# Nanobody variants against an antitoxin VbhA domain-containing protein

Target, an antitoxin VbhA domain-containing protein from Mycobacteriales: MPGFVVEFNRRTRERRVREFDDPGDAMRMRLQLESERVDGDIEIAALTSKSLETLQRTHSRYFTGKELTAI

Starting nanobody, numbered sequentially rather than by an antibody scheme: EVQLLESGGGEVQPGGSLRLSCAASGFTFSGYLMSWYRQAPGKQREWVSVISKKGSTAYAESVKGRFTISRDNAKNTLYLQMSSLRAEDTAVYYCAKEGYRTTKVSPDYWGQGTLVTVKP

The two are predicted to dock like this:
Amino acid sequence: MPGFVVEFNRRTRERRVREFDDPGDAMRMRLQLESERVDGDIEIAALTSKSLETLQRTHSRYFTGKELTAI
Amino acid sequence: EVQLLESGGGEVQPGGSLRLSCAASGFTFSGYLMSWYRQAPGKQREWVSVISKKGSTAYAESVKGRFTISRDNAKNTLYLQMSSLRAEDTAVYYCAKEGYRTTKVSPDYWGQGTLVTVKP
């Protein structure tokens, strides 16, 4: 079952979602991102889900704004 | 040279407890995520737990509530307290120093491992 890391800006509702084949990779990435985070409006979550589609249904609040594209 | 030296493995009965230690040297221990991994006979190595630079933790679902990772930065030592041990926990346990790439956190260095055997 894949893992996902969601970076979500509470102020702008923008998000970035990363998918990992291994949920453990998502959990380690979450802790790395949290250790580097400086913006208090950024929420970081590590989640397991069958698919991105399922995640969008179960965690819809993360998906109300735009997906941030790579710089 | 980076060295990671695990100790504390042994044989235990189901429901028993063990505390693993990993003595680290050759890098600034406090600056890195540290993890425990394990490899059961005939299986791929799997992640068990991670602890961040600031002490935040995460666990594989199979061990959550039974294992506790901790670190002592003054002693350059990583710990894994294991309790409520089950036969499925039988494995070689590895201490790992995590490295960071733009899309992945993965181990840079591994210890030699310490064997934990939970008797049937």
């Amino acid at each position: 079952m894949p893992g996902f890391v969601v970076e979500f800006n509470r102020r702008t509702r923008e998000r970035r979602v990363r998918e990992f084949d291994d949920p453990g990779d998502a959990m380690r990435m979450r802790l790395q991102l949290e250790s580097e985070r400086v913006d208090g409006d950024i929420e970081i979550a590590a989640l397991t889900s069958k698919s991105l589609e399922t995640l969008q249904r179960t965690h819809s609040r993360y998906f109300t704004g735009k997906e941030l594209t790579a710089i | 040279e980076v060295q990671l030296l695990e100790s504390g493995g042994g044989e235990v009965q189901p429901g028993g407890s063990l505390r693993l230690s990993c003595a680290a040297s050759g890098f600034t221990f406090s600056g890195y995520l540290m993890s425990w991994y394990r490899q059961a006979p005939g299986k791929q190595r799997e992640w068990v737990s991670v602890i961040s630079k600031k002490g935040s933790t995460a666990y594989a679902e199979s061990v959550k509530g039974r294992f506790t990772i901790s670190r002592d930065n003054a002693k350059n030592t990583l710990y894994l307290q294991m309790s409520s041990l089950r036969a499925e926990d039988t494995a070689v346990y590895y201490c790992a120093k995590e490295g960071y790439r733009t899309t992945k956190v993965s181990p840079d260095y591994w210890g030699q491992g310490t064997l934990v055997t939970v008797k049937p």

All structures and outcomes here are computed predictions, untested by experiment.

## T57I and E98D

In the binder, T57I replaces a residue that grazes target R30 and L31, while E98D shortens the CDR3 acid paired with target R28. For this variant, predicted affinity declines sharply, and the starting design remains the current lead. No reliable complex emerges, possibly because aspartate cannot reach far enough to keep the salt bridge.

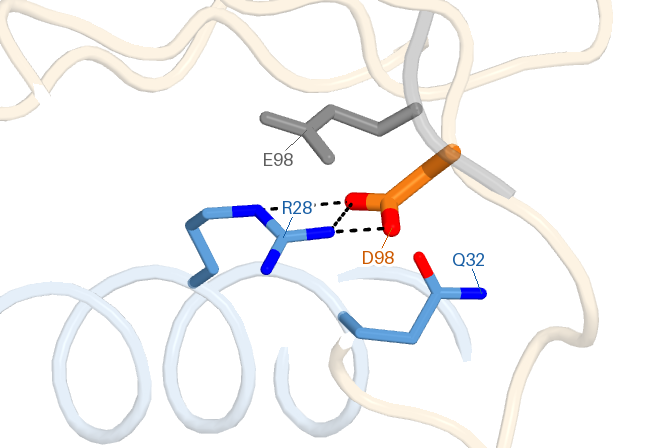
E98D beside target R28 and Q32, with the old side chain gray, the new one orange and target residues blue. In every panel, a dashed line is a polar contact in that particular model; the text counts only contacts that most of the models share.

## L33Y and A58L

Two binder side chains grow: L33, which rests against target L31 and Q32, and A58, against target M27. Modelled binding worsens greatly, and both changes are dropped. The nanobody has no clear placement, suggesting that at least one site lacks room.

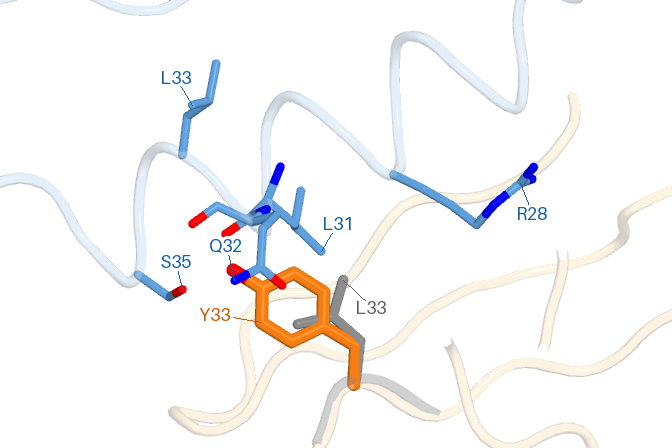
L33Y overlaid on the lead's pose, near target R28, L31 and Q32.

## V50W, Y59V, K104A and V105Y

Aromatic rings replace binder V50, which contacts target R28, and V105, which contacts target R28, M29 and Q32. The peripheral Y59 and K104 shrink. Set against the current lead, this design is predicted to be a far weaker binder and is discarded. Its docking is uncertain, and the rings may crowd the target arginine.

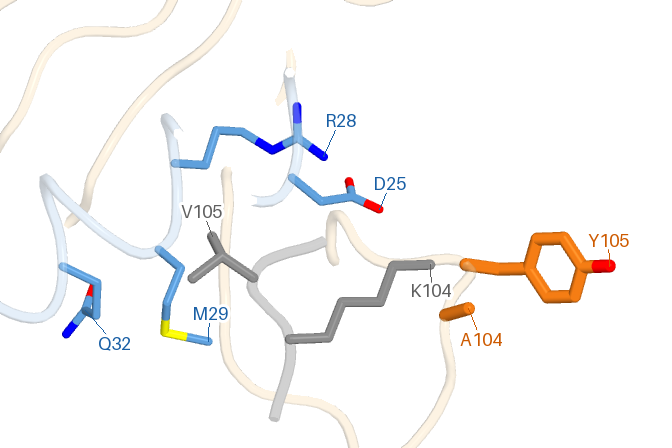
V105Y and K104A overlaid on the lead's pose, near target D25, R28, M29 and Q32.

## S52E and E98R

S52E puts an acid where the binder meets target L31, and E98R reverses the charge facing target R28. The computed strength of binding shrinks drastically, so neither is kept. No dependable pose results. Repulsion between arginines is a plausible cause, as is burying a charge against leucine.

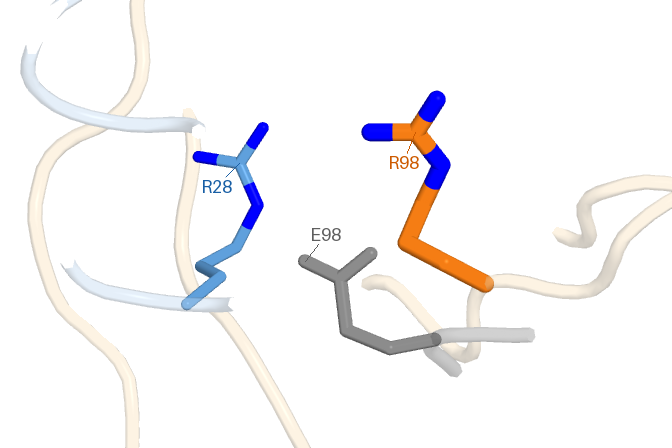
E98R overlaid on the lead's pose, beside target R28.

## S35I, K54Q, Y100N and T103L

Y100N removes a binder ring lying against target M29 and Q32, while the other changes affect residues that only skim the target. The predicted association deteriorates severely, and the lead stands. No bound arrangement is convincing. Lost aromatic packing may contribute, though its effect cannot be separated from the rest.

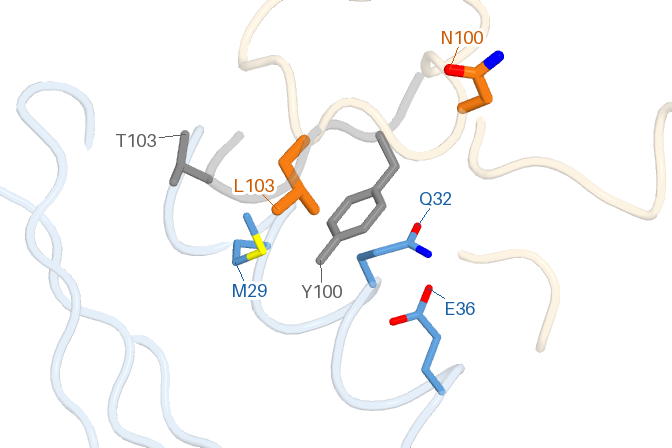
T103L and Y100N overlaid on the lead's pose, near target M29, Q32 and E36.

## I51L, S52K, S56V and T103V

Binder S52 and S56, both against target L31, become lysine and valine. I51L and T103V alter marginal contacts. Adding these changes should make binding much weaker, and none is retained. The complex is poorly defined, perhaps because a long, charged lysine fits badly beside the target leucine.

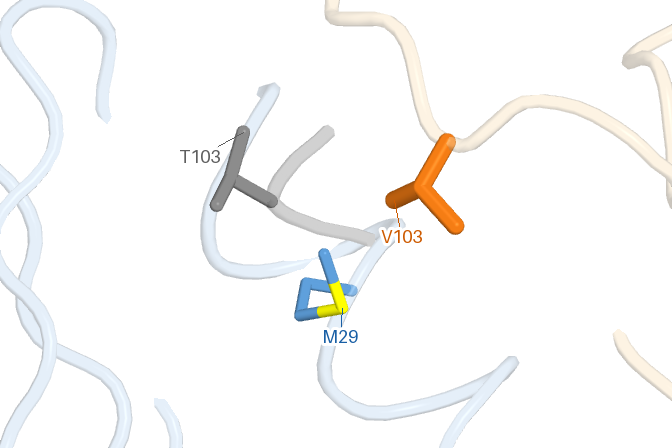
T103V overlaid on the lead's pose, beside target M29.

## L33Q and S56E

An amide replaces binder L33, next to target L31 and Q32, and an acid replaces S56, next to target L31. Predicted affinity improves, and this design becomes the current lead.

Binder Q33 hydrogen-bonds to the backbone of target R28 and Q32, while E56 still touches target L31. In CDR3, the backbones of G99 and T103 bond to target Q32 and R18 respectively, although Y100 loses its packing. The added hydrogen bonds plausibly outweigh that loss.

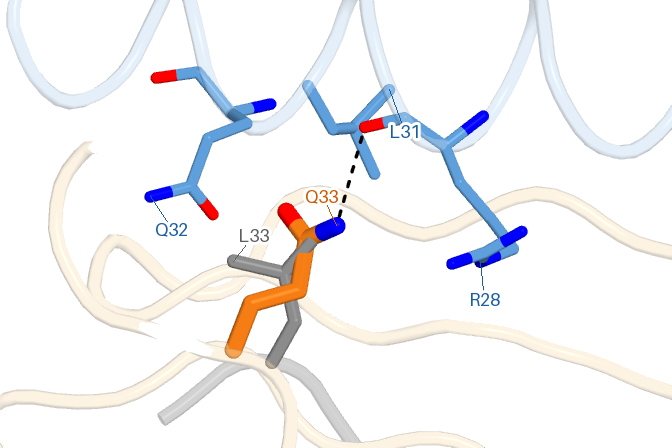
L33Q beside target R28, L31 and Q32.

## E56D and A58M

E56D shortens the binder acid lying on target L31, and A58M lengthens the side chain facing target M27. Modelled binding worsens markedly, leaving the lead in place. No trustworthy pose is available, but a second setback involving a larger residue 58 suggests tight space there.

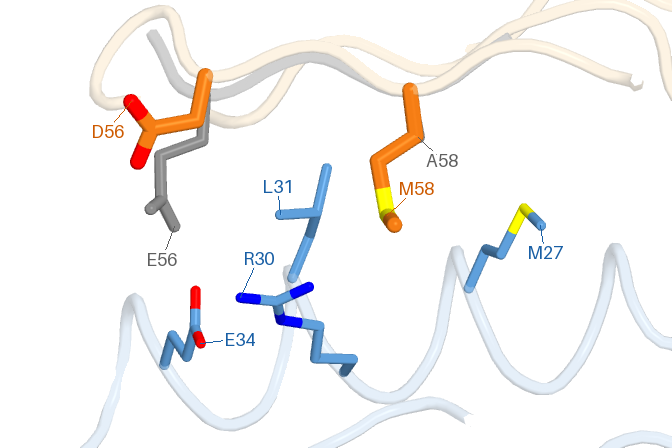
A58M and E56D beside target M27, R30, L31 and E34.

## K53D and R101T

The binder gives up two positive residues: K53, against target S35, and R101, which touches target E36 and bonds to it through its own backbone. Compared with the current lead, this is a weaker predicted binder and is set aside.

Binder D53 hydrogen-bonds to target S35, but T101 loses the hold on target E36, and the backbone bonds from binder G99 and T103 disappear as CDR3 contacts shift. A more negative binder may also be less suited to target E34 and E36.

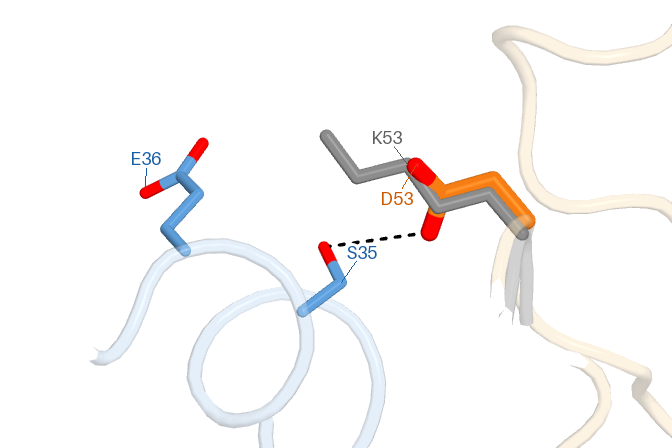
K53D beside target S35 and E36.

## S52H, K54N, T57Y and P107A

Binder S52, against target L31, gains a ring, and K54, against target S35, loses its charge. T57Y and P107A alter glancing contacts. The expected strength of binding falls steeply, and the lead is unchanged. With no settled pose, crowding from the new CDR2 rings is only a possible explanation.

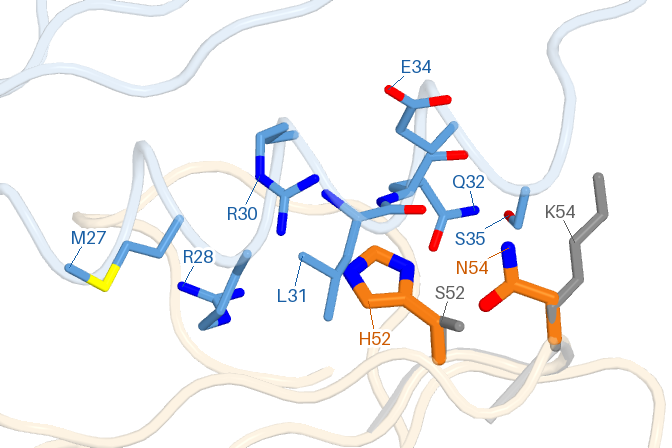
S52H and K54N overlaid on the lead's pose, near target L31, E34 and S35.

## S52N and T103E

S52N places a short amide beside target L31. T103E adds an acid where the binder backbone bonds to target R18. The modelled association seems to improve, making this the current lead.

Binder N52 hydrogen-bonds to the backbone of target L31 and nestles against that residue and target S35. Binder E103 loses the backbone bond and only brushes the target, while E56 now lies near the like-charged target E34. The contacts point toward asparagine as the source of the gain, but neither change is tested alone.

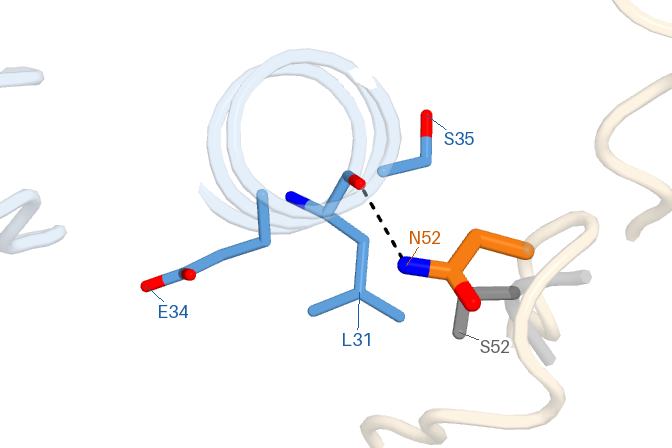
S52N beside target L31, E34 and S35.

## Q33L, E56Q, T57I and S106T

Q33L removes the binder amide bonded to the backbone of target R28 and Q32, and E56Q neutralizes the acid near target E34. Binder T57 and S106 scarcely reach the target. Together the changes should make binding tighter, and all pass into the current lead.

Binder L33 sits against target L31 and Q32, Q56 against target E34, and K104 gains a salt bridge to target D25. Relieved repulsion and the new ion pair may account for the gain. Since I57 is tolerated here, E98D becomes the likelier cause of the first design's decline.

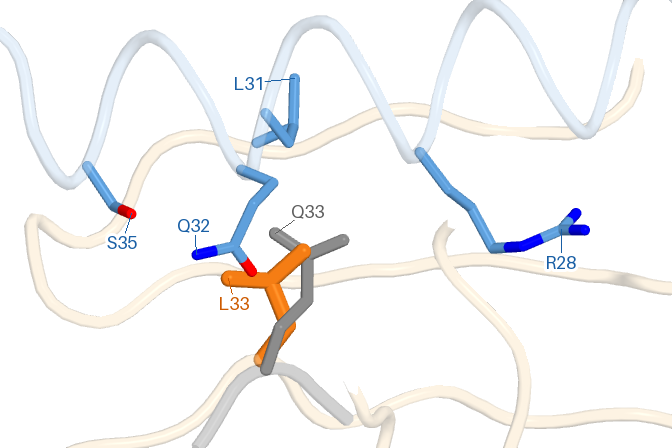
Q33L beside target R28, L31, Q32 and S35.

## L33A, K53S, Q56E and G99I

This design trims binder L33, against target L31 and Q32, and K53, against target S35. It also restores the acid facing target E34 and enlarges binder G99, which has no stable contact. Predicted affinity declines sharply, and the lead stands. The binding mode is unresolved, with lost packing, renewed repulsion and a stiffer CDR3 all possible causes.

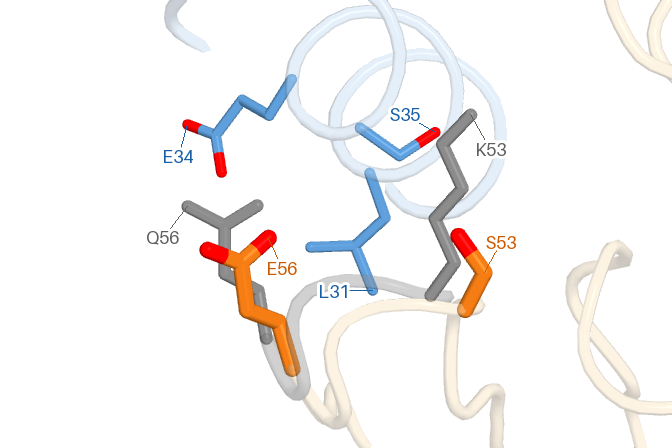
Q56E and K53S beside target L31, E34 and S35.

## A58R and Y100F

A58R puts a long cation where the binder meets target M27 and L31. Y100F removes the hydroxyl from the ring against target M29 and Q32. Computed binding worsens greatly, and both are dropped. No credible complex forms, which again fits limited room at position 58, although the hydroxyl may matter too.

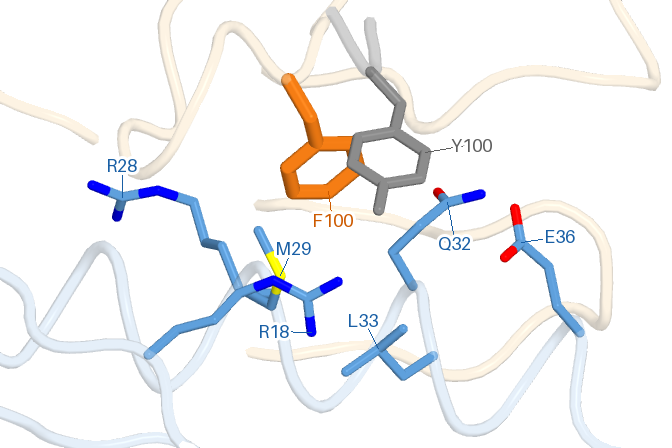
Y100F among target R18, M29, Q32 and E36.

## L33Q and I57T

Binder L33, against target L31 and Q32, returns to glutamine, and I57, grazing target L31, returns to threonine. Set against the current lead, this is a weaker predicted binder and is not kept.

Binder Q33 regains its bonds to the target backbone, but the salt bridge between binder K104 and target D25 disappears. L33Q has now accompanied both a gain and a loss, so its value may depend on its neighbors, or the accompanying changes may decide the result.

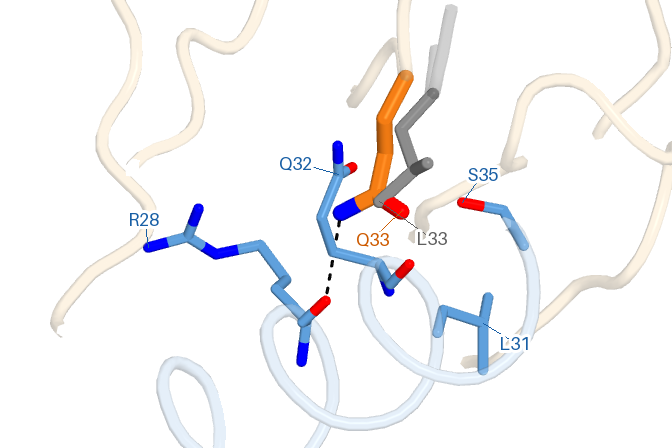
L33Q beside target R28, L31, Q32 and S35.

## L33V, N52S, I57Y and K104G

Three binder residues shrink: L33, against target L31 and Q32; N52, bonded to the target backbone; and K104, paired with target D25. The peripheral I57 becomes aromatic. The predicted strength of binding drops steeply, and the lead stays. The nanobody finds no definite seat, plausibly because several contacts are stripped at once.

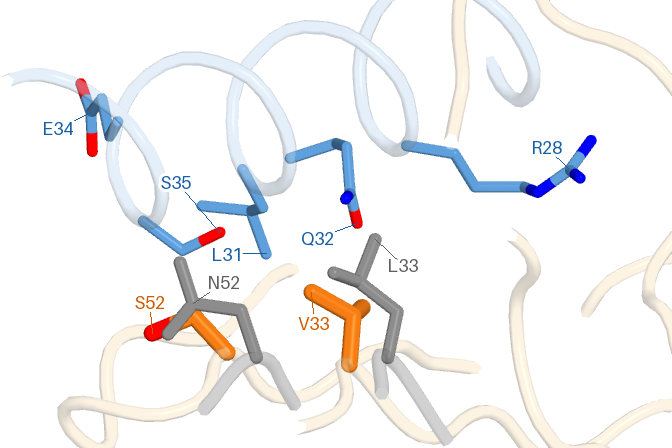
L33V and N52S beside target L31, Q32 and S35.

## K54L, Q56R, Y100Q and K104N

Before these changes, binder K54 bonds to the backbone of target E34 and R37, and Q56 touches target E34. Binder Y100 covers target M29 and Q32, and K104 pairs with target D25. The modelled association deteriorates severely, and the design is discarded.

Binder R56 forms a salt bridge with target E34, but L54 loses the hydrogen bonds, Q100 hardly reaches the target and N104 has no lasting contact. The new ion pair apparently cannot repay these losses.

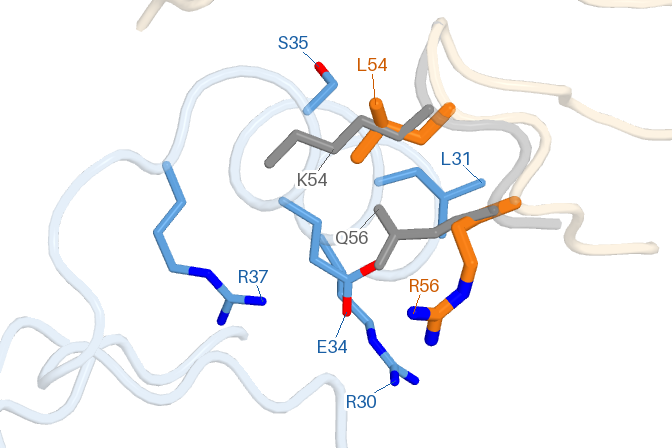
K54L and Q56R beside target L31, E34, S35 and R37.

## L33V and N52Q

L33V shortens the binder side chain against target L31 and Q32, and N52Q lengthens the amide bonded to the backbone of target L31. These changes should make binding much weaker, and neither is adopted. No reliable pose remains. Both preserve chemical character, which suggests that length or shape matters at one or both sites.

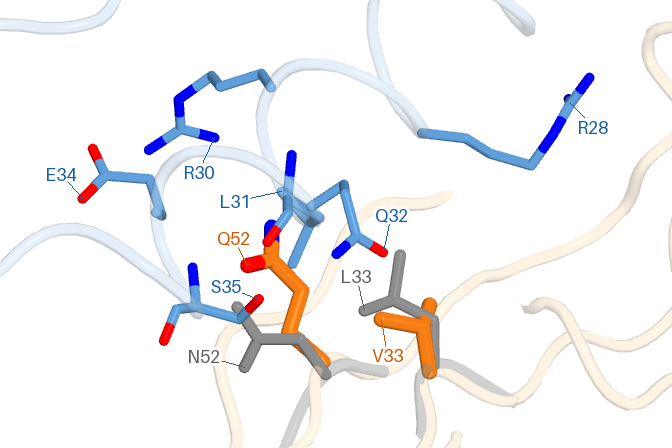
N52Q and L33V overlaid on the lead's pose, near target L31, Q32 and S35.

## What the target wants from a binder

The best design overall carries S52N, S56Q, T57I, T103E and S106T. It is predicted to bind far better than the start, with moderate confidence in its interface.

Its sequence: EVQLLESGGGEVQPGGSLRLSCAASGFTFSGYLMSWYRQAPGKQREWVSVINKKGQIAYAESVKGRFTISRDNAKNTLYLQMSSLRAEDTAVYYCAKEGYRTEKVTPDYWGQGTLVTVKP

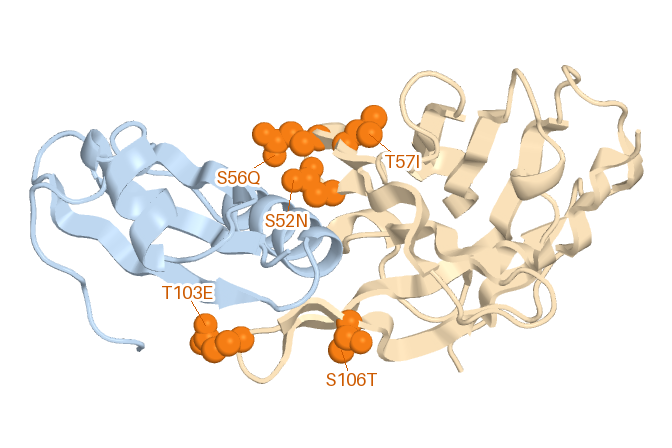
The final complex, with the target pale blue, the binder pale orange and side chains that differ from the start as orange spheres.

The predictions favor a binder that fits closely around the target helix from G24 to E36. Target R28 is central, taking a salt bridge from binder E98, a hydrogen bond from Y37, and packing from W47, V50 and V105. Around target L31, the preferred binder residues are a medium-sized leucine at 33, a short amide at 52 and a small alanine at 58. Binder Y100 supplies an aromatic face for target M29 and Q32.

At the edges, the predictions favor matched charges. In the final model, binder K104 pairs with target D25, and binder E103 with target R16 and R18. A neutral Q56 and the positive K53, K54 and R101 appear to suit the acidic end of the target helix.

Designs fare poorly in the predictions when they enlarge binder position 58, go beyond asparagine's size at 52, put a smaller or aromatic residue at 33, or replace K54, E98, Y100 or K104. Every design combines changes, so these preferences are inferred from recurring patterns.